# Antibody substitutions against an archaeal AsnC family regulator

The target is an AsnC family transcriptional regulator from Archaea: MAKISAFLLIQTEVGSERNVYGRLSQIEEVDFLYELFGEWDIIAKVDVESVEALDGFISDNVRTINGVKLTSTVIISR

The starting antibody Fv, numbered sequentially along each chain, is: VH: EVQLVESGGGLVKPGGSLKLSCAASGFTFDNYSMSWVRQTPEKRLEWVAMIKGKGKKKYYPDSVKGRFTISRDNAKNTLYLQMSSLRSEDTAMYYCARVDDFNYMAYWGQGTLVTVSA VL: DIQMTQSPASQSASLGESVTITCLASQTVGLFLAWYQQKPGKSPQLLIYAIDKLADGVPSRFSGSGSGTKFSFKISSLQAEDFVSYYCQQSFSRPWTFGGGTKLEIK

The two are predicted to dock like this:
Amino acid sequence: MAKISAFLLIQTEVGSERNVYGRLSQIEEVDFLYELFGEWDIIAKVDVESVEALDGFISDNVRTINGVKLTSTVIISR
Amino acid sequence: EVQLVESGGGLVKPGGSLKLSCAASGFTFDNYSMSWVRQTPEKRLEWVAMIKGKGKKKYYPDSVKGRFTISRDNAKNTLYLQMSSLRSEDTAMYYCARVDDFNYMAYWGQGTLVTVSA
Amino acid sequence: DIQMTQSPASQSASLGESVTITCLASQTVGLFLAWYQQKPGKSPQLLIYAIDKLADGVPSRFSGSGSGTKFSFKISSLQAEDFVSYYCQQSFSRPWTFGGGTKLEIK
Repeated sequence: MAKISAFLLIQTEVGSERNVYGRLSQIEEVDFLYELFGEWDIIAKVDVESVEALDGFISDNVRTINGVKLTSTVIISR
Repeated sequence: EVQLVESGGGLVKPGGSLKLSCAASGFTFDNYSMSWVRQTPEKRLEWVAMIKGKGKKKYYPDSVKGRFTISRDNAKNTLYLQMSSLRSEDTAMYYCARVDDFNYMAYWGQGTLVTVSA
Repeated sequence: DIQMTQSPASQSASLGESVTITCLASQTVGLFLAWYQQKPGKSPQLLIYAIDKLADGVPSRFSGSGSGTKFSFKISSLQAEDFVSYYCQQSFSRPWTFGGGTKLEIK
């Protein structure tokens, strides 16, 4: 089965950008990260095994990071 | 105390192969990405490979992609670098490093020398 | 690939003086800029990460600054052990790349 890739757009609490970025960079499913300017603070490319795994990953591994305010997910189509 | 100890360096002919090891201690090994960085005789530092903590994602620069394979054995707290199709420009001191947040490398081993010469 | 241009390649200075070393990135690297010290015969040691944060145990005479593409590393009140080599590194985008190094020599 083909794996699922997605972009996560992440908004952080003020002053939490460095912490959230640092924590995300060590996560296995995260391929790369960039800081952004604008409404969103971070974009991450993530690779997971399924859409179901994506939802669990976000809730358990991303939204639990201290300083994450909002997330938005864009699944990557081939 | 974090310790990283490389081994397996030596003299090898062009086209040859060599496998480096890095024994890690003093931290929870599988929580961290690990990297190999080399330093050429001209003292240039070059990143050569990175592997995520579970060992599933591996990354290489184009200069070594297809020739070098990074791997890890988390049960043995050991990082590896399998090198093949070695060239003279691969001659360097090879360092093992732990990758921390922001992808900086706070802990380095003392290095193992690889010399590729006819 | 992000090219890191480090200057000067070498610098002479006296004990007690201050020196500044510069790295220019060919693209923005955000917070992903580190500085390493390397003594002869030893591996690199992290001095500064995330542009301006001192690594554990690093004396306060070392400092970093900058943003975007231009970054500076400063040593205040130079001591004898500081006359060694220094490297910057970006870890924003793979391949991760290092500056060419600066050798600091005593006058």

Every structure and outcome here reflects how a predictive model sees the interface, and none comes from an experiment.

## Round 1: heavy Gly53Leu/Lys54Arg/Asp101Glu

Heavy Gly53Leu/Lys54Arg/Asp101Glu is computed to be neutral, so the starting design remains the reference, the best design so far. In CDR-H2, Leu53 adds packing against target Glu28, while Arg54 reproduces the lysine's contacts, including a salt bridge to target Glu29. In CDR-H3, the longer Glu101 reaches target Gln26 as well as Gly22. Against these additions, light Lys53 stops packing against target Arg18.

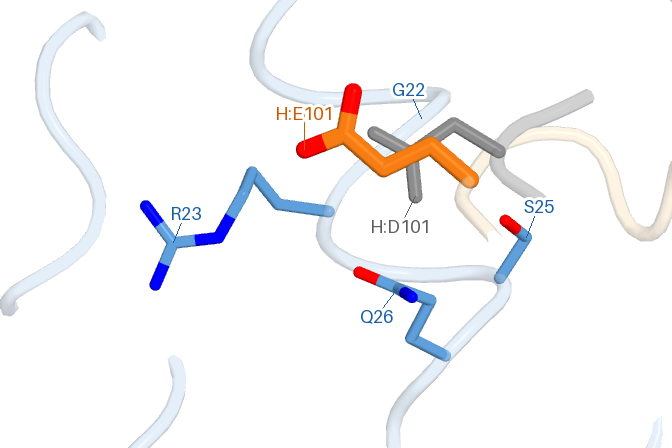
Heavy Asp101Glu is shown near target Gly22, Arg23, Ser25 and Gln26, with the old side chain gray, the new one orange and the target residues blue. Here and below, any dashes link polar atoms that lie close in one sampled model; some don't hold up in repeat predictions, and the text doesn't count them.

## Round 2: light Phe32Glu/Phe92His

Light Phe32Glu/Phe92His is computed to be favorable and becomes the reference. Light Phe32 only rests against target Tyr21, whereas Glu32 keeps that packing and adds a hydrogen bond. Light His92 lies against target Tyr34 as the phenylalanine does, and light Lys53 loses its packing with target Arg18. A carboxylate is a good partner for a tyrosine hydroxyl, which may explain the gain, although the substitutions are not tested apart.

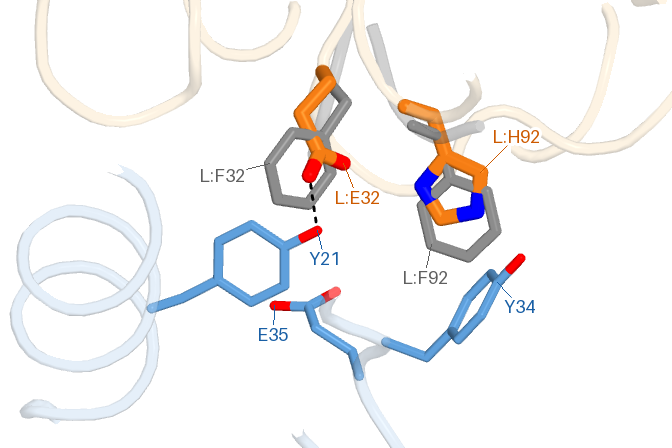
Light Phe32Glu and Phe92His are shown with target Tyr21, Tyr34 and Glu35.

## Round 3: heavy Asp101Glu/light His92Phe

Pairing heavy Asp101Glu with the reversion light His92Phe makes no appreciable computed difference, and neither is kept. Heavy Glu101 again extends to target Gln26, but the backbones of heavy Ser33, Val99 and Asp100 lose their hydrogen bonds to that residue. Either ring at light 92 sits against target Tyr34, suggesting that this position tolerates both.

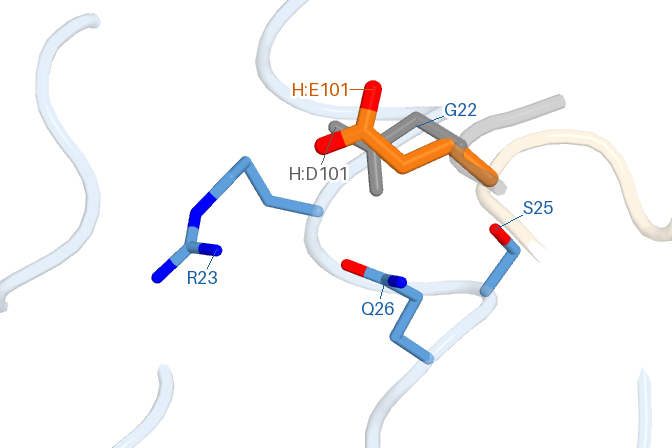
Heavy Asp101Glu is shown beside target Gly22, Arg23, Ser25 and Gln26.

## Round 4: heavy Lys54Asn

On its own, heavy Lys54Asn is computed to be unfavorable, so the lysine stays. The asparagine still touches target Glu28, but the backbone hydrogen bond from this position disappears. Heavy Lys52 also lets go of the main chain of target Ser25 and Ile27, and heavy Ser33 of target Gln26. A new bond from the light Ala50 backbone to target Arg18 apparently does not compensate. A long, basic residue may help seat CDR-H2 against this acidic target loop.

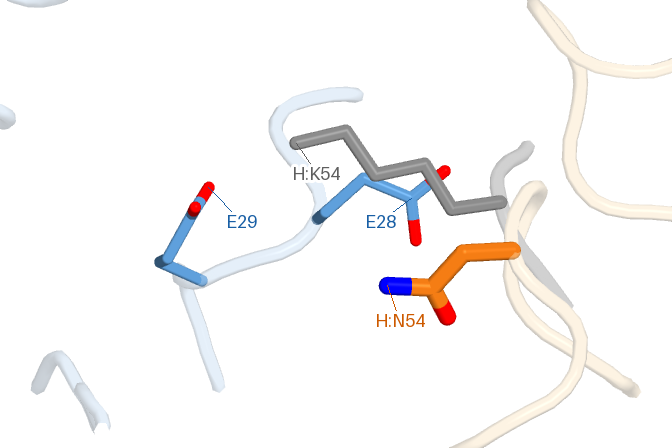
Heavy Lys54Asn is shown with target Glu28 and Glu29.

## Round 5: heavy Gly55Asp/Tyr59Gly

Heavy Gly55Asp/Tyr59Gly is computed to be strongly unfavorable and is discarded. In the reference, heavy Gly55 grazes target Glu28 and heavy Tyr59 hydrogen bonds to target Asp31. The variant cannot be placed reliably on the target, so its contacts are unknown. Putting a carboxylate beside an acidic loop and removing the tyrosine side chain are both plausible causes.

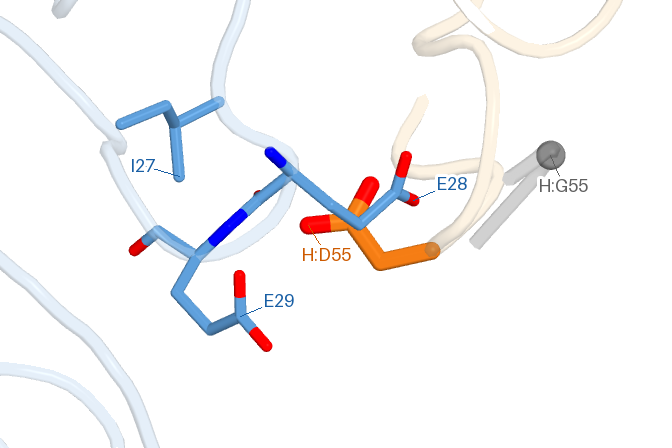
Heavy Gly55Asp is shown near target Ile27, Glu28 and Glu29, with the variant laid onto the reference pose.

## Round 6: heavy Tyr59Lys

The computed effect of heavy Tyr59Lys is unfavorable, leaving the reference unchanged. A lysine might seem a natural partner for target Asp31, yet it makes only marginal contact where the tyrosine makes a hydrogen bond. Light Ala50 again gains a backbone bond to target Arg18. The rigid ring probably presents its polar group to the aspartate better than a flexible chain can.

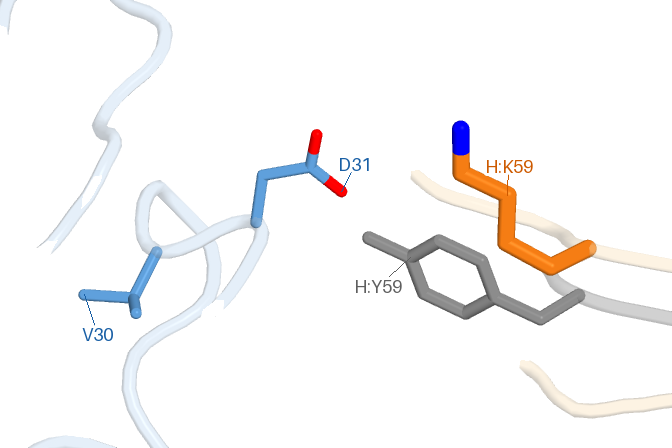
Heavy Tyr59Lys is shown with target Val30 and Asp31.

## Round 7: heavy Asn31His/Asp100Ser

Together, heavy Asn31His/Asp100Ser are computed to be unfavorable and are dropped. Heavy 31, in CDR-H1, only brushes target Gln26 with either side chain. In CDR-H3, Ser100 lacks the backbone hydrogen bond that Asp100 makes to the same glutamine. That is the visible difference, but it does not establish the cause or tell us which substitution is responsible.

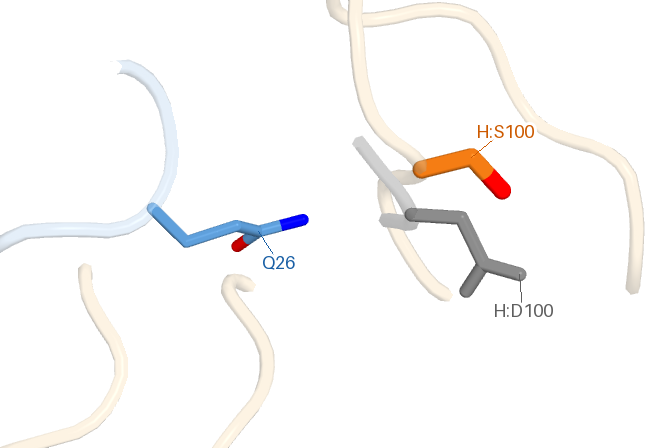
Heavy Asp100Ser is shown next to target Gln26.

## Round 8: heavy Lys57His/Asp101Glu

Heavy Lys57His/Asp101Glu is computed to be favorable, and both substitutions carry forward. Heavy 57 gives up its packing and salt bridge with target Asp47 for additional hydrogen bonding to target Glu28, at both main chain and side chain. Heavy Glu101 adds packing against target Gln26. Meanwhile, the bonds from heavy Ser33 to target Gln26 and from heavy Tyr59 to target Asp31 are lost. Glu101 has already appeared in neutral combinations, which hints that the histidine or the pairing matters, though neither is isolated.

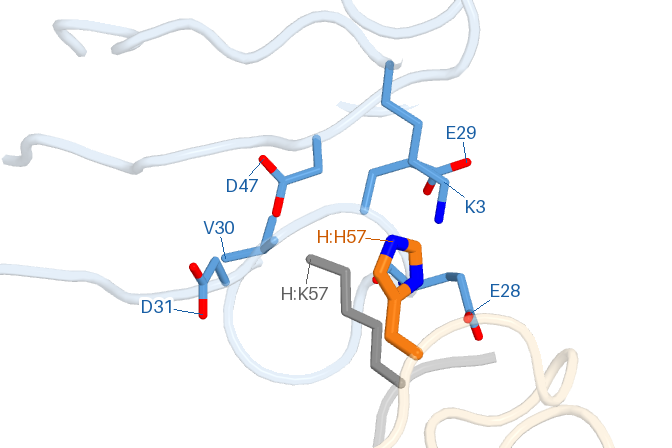
Heavy Lys57His is shown among target Lys3, Glu28, Glu29, Val30, Asp31 and Asp47.

## Round 9: light Asp52Gln/Arg94Lys

With light Asp52Gln/Arg94Lys, the computed result is unfavorable and the reference stands. In CDR-L2, neutral Gln52 forfeits the salt bridge to target Arg18. In CDR-L3, Lys94 keeps the positive charge but hardly reaches target Asp31, which the arginine holds by both a salt bridge and a hydrogen bond to its main chain. Either loss could account for the outcome, and lysine seems a poor stand-in here for the broader guanidinium group.

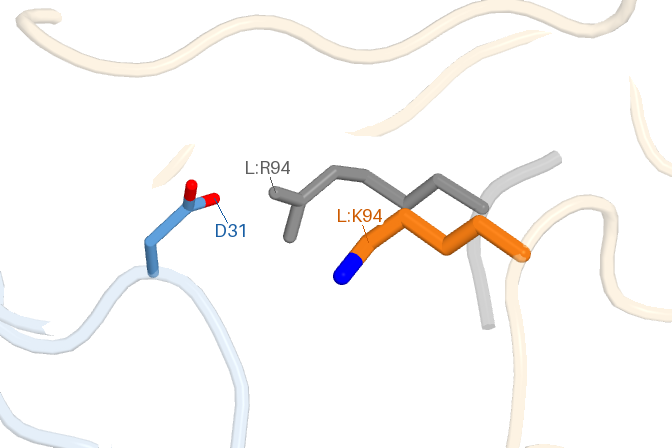
Light Arg94Lys is shown with target Asp31.

## Round 10: heavy Tyr32His/Tyr59Lys/Val99Ile

Heavy Tyr32His/Tyr59Lys/Val99Ile is computed to be unfavorable, and none of it is retained. Heavy 32 and 99 stay at the fringe of target Gln26. This time heavy Lys59 does form a salt bridge with target Asp31, which the reference tyrosine only skims. The contacts therefore do not explain the result, a reminder that a new salt bridge need not improve a design.

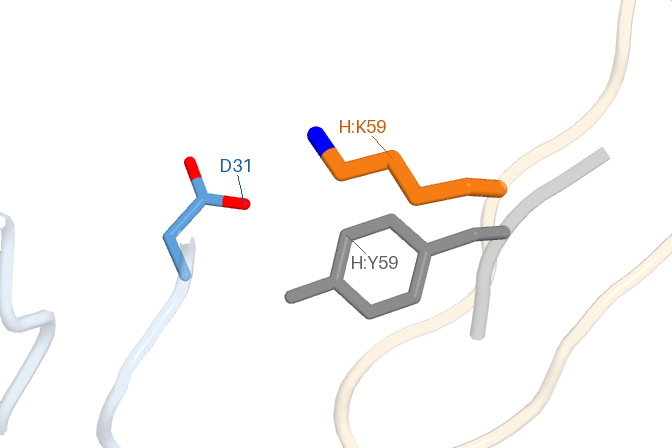
Heavy Tyr59Lys is shown beside target Asp31.

## Round 11: heavy Gly53Leu

Taken alone, heavy Gly53Leu is computed to be favorable and joins the reference. The backbone hydrogen bond to target Glu28 survives, and the leucine adds packing against that residue. A glutamate has an aliphatic stem that a nonpolar neighbor can cover, a likely source of the benefit. The same substitution is part of the neutral set in round 1, so its value appears to depend on the residues around it.

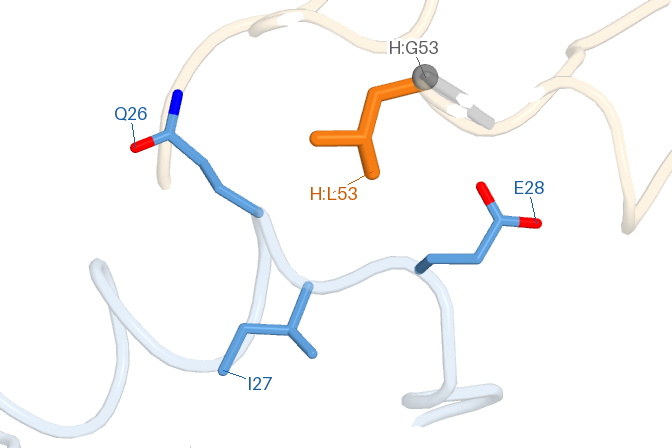
Heavy Gly53Leu is shown with target Gln26, Ile27 and Glu28.

## Round 12: heavy Lys54Arg/Lys56Gly/Tyr104Pro

The combination heavy Lys54Arg/Lys56Gly/Tyr104Pro is computed to be favorable and is adopted whole. Heavy Arg54 preserves the lysine's contacts with target Glu28 and Glu29. Heavy Gly56 sheds its packing against Glu28 but keeps the backbone bond, and heavy 104 has no persistent target contact before or after. The only addition is heavy Glu101 settling against target Arg23. Glycine and proline could be adjusting loop shape, but the contacts leave the cause open.

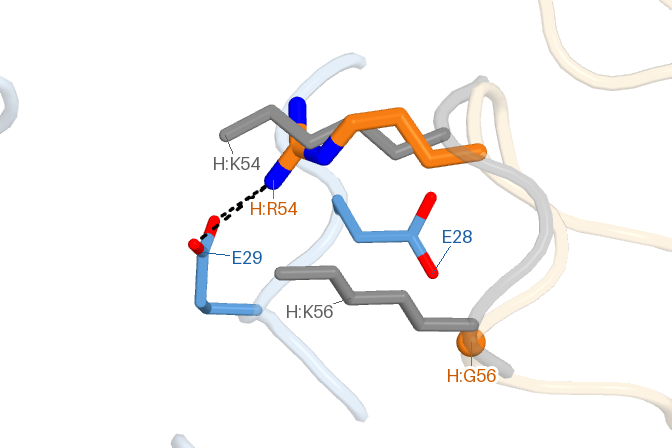
Heavy Lys54Arg and Lys56Gly are shown with target Glu28 and Glu29.

## Round 13: heavy Lys58Ile/light Gly30Asp/light Leu31Tyr

Heavy Lys58Ile with light Gly30Asp/Leu31Tyr is computed to be favorable, giving a new reference. Heavy 58 makes no lasting target contact either way. Light Asp30, unlike the glycine, packs against target Tyr21 and Glu35 and hydrogen bonds to the tyrosine and to the glutamate's main chain. Light Tyr31 retains the leucine's packing with target Arg18, Tyr21 and Glu35 while adding a hydrogen bond to Glu35.

Elsewhere, light His92 now bonds to target Tyr21, light Lys53 meets target Arg18, and heavy His57 meets target Asp31. The richer polar network around CDR-L1 plausibly outweighs the repulsion between light Asp30 and target Glu35, though no single substitution can be credited.

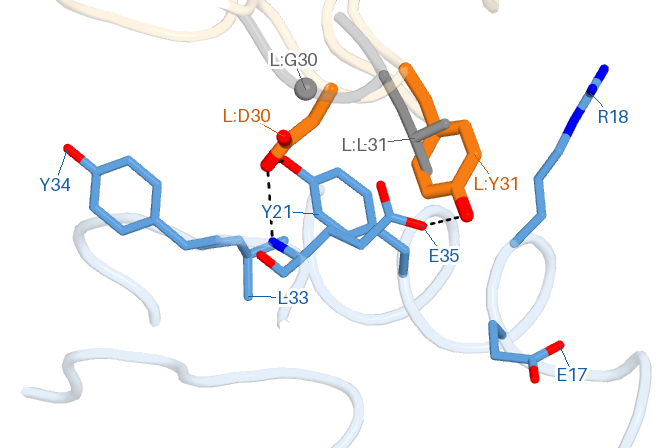
Light Gly30Asp and Leu31Tyr are shown with target Glu17, Arg18, Tyr21, Leu33, Tyr34 and Glu35.

## Round 14: heavy Tyr59Arg/heavy Val99Thr/light Asp52Glu

For heavy Tyr59Arg/Val99Thr with light Asp52Glu, the computed outcome is unfavorable, and the set is dropped. By now heavy Tyr59 again hydrogen bonds to target Asp31 and also packs against it, and the arginine trades both for a salt bridge. Heavy Thr99 remains peripheral to target Gln26. Light Glu52 keeps the salt bridge to target Arg18, although light Lys53 loses its packing there. Losing the tyrosine is a reasonable suspect, in line with round 6.

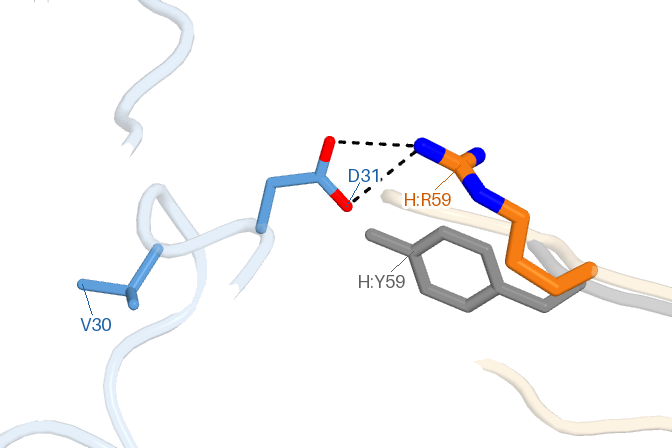
Heavy Tyr59Arg is shown with target Val30 and Asp31.

## Round 15: heavy Asp100Leu

Heavy Asp100Leu is computed to be about neutral, so the aspartate stays. The backbone hydrogen bond to target Gln26 goes, as does the packing of heavy Glu101 against target Arg23. Neither seems essential in this design, which argues against blaming round 7 simply on the loss of that bond.

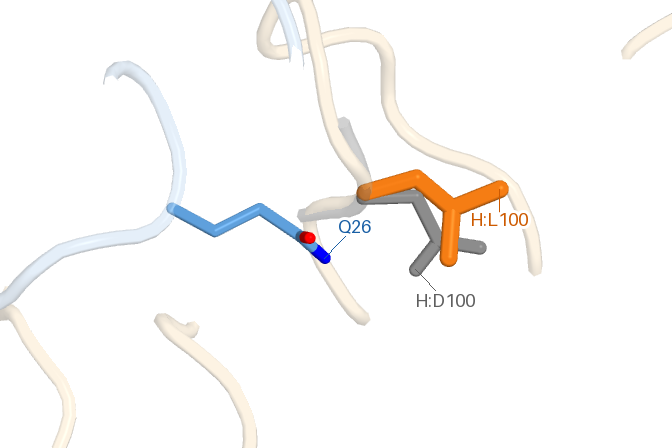
Heavy Asp100Leu is shown next to target Gln26.

## Round 16: heavy Arg54Tyr/heavy Tyr59Asn/light Glu32Arg

Heavy Arg54Tyr/Tyr59Asn with light Glu32Arg is computed to be strongly unfavorable and is not kept. No trustworthy arrangement of the complex emerges, so only the old contacts can guide us. The substitutions replace the salt bridge partner of target Glu29 and hydrogen bond partners of target Asp31 and Tyr21. Disturbing both chains' footholds at once may be more than the interface can absorb.

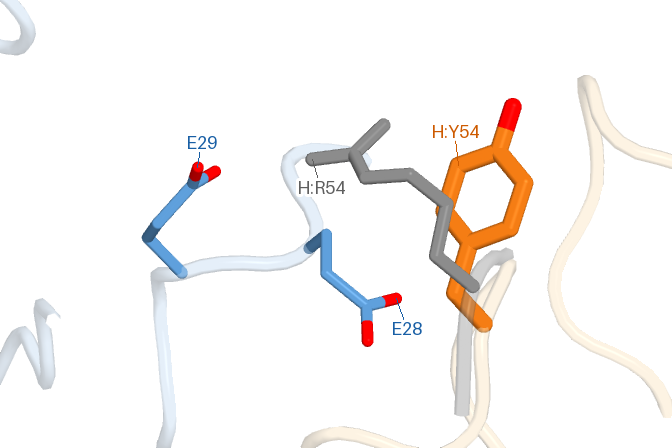
Heavy Arg54Tyr is shown with target Glu28 and Glu29.

## The final design and what the target wants

The best design overall is the reference from round 13, computed to be far more favorable than the start, with a confidently predicted interface. It carries heavy Gly53Leu/Lys54Arg/Lys56Gly/Lys57His/Lys58Ile/Asp101Glu/Tyr104Pro and light Gly30Asp/Leu31Tyr/Phe32Glu/Phe92His.

Its sequence is: VH: EVQLVESGGGLVKPGGSLKLSCAASGFTFDNYSMSWVRQTPEKRLEWVAMIKLRGGHIYYPDSVKGRFTISRDNAKNTLYLQMSSLRSEDTAMYYCARVDEFNPMAYWGQGTLVTVSA VL: DIQMTQSPASQSASLGESVTITCLASQTVDYELAWYQQKPGKSPQLLIYAIDKLADGVPSRFSGSGSGTKFSFKISSLQAEDFVSYYCQQSHSRPWTFGGGTKLEIK

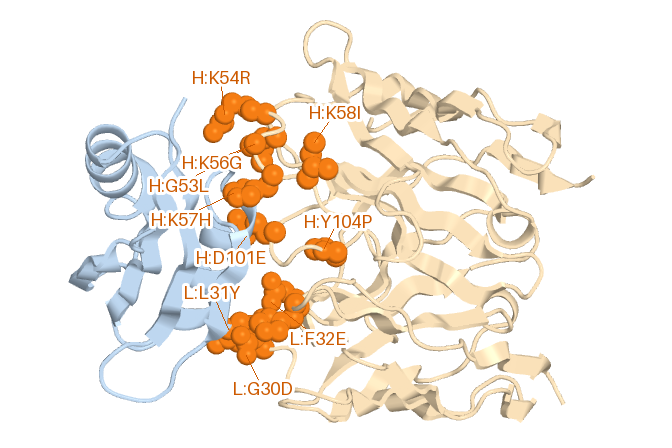
The whole final complex is shown with the target pale blue, the binder pale orange and the side chains that differ from the start as orange spheres.

The predictions favor a CDR-H2 that grips target Glu28 through backbone hydrogen bonds, with heavy Lys52 bonding to the neighboring target main chain and a long, basic residue at heavy 54 facing target Glu29. Leucine is preferred to glycine at heavy 53, although its added packing does not persist in the final model. Heavy His57 ends up against target Glu29, Asp31 and Asp47, and Asp31 is best served by tyrosine at heavy 59 and arginine at light 94.

Along the target helix, the favored design lays heavy Phe102, never varied here, against Arg18, Tyr21 and Gly22. It offers acidic partners to the target's arginines, heavy Glu101 for Arg23 and light Asp52 for Arg18. Around target Tyr21, Tyr34 and Glu35, the predictions favor side chains that both pack and hydrogen bond, as light Asp30, Tyr31, Glu32 and His92 do.

The clearest things to avoid are asparagine at heavy 54 and lysine at heavy 59, each computed to be unfavorable alone. Combined substitutions also caution against an acid at heavy 55, arginine at light 32, and giving up the salt bridges of light 52 and 94. Matching charge is not enough in these predictions: every variant that replaces heavy Tyr59 fares worse, even when it forms a salt bridge with target Asp31.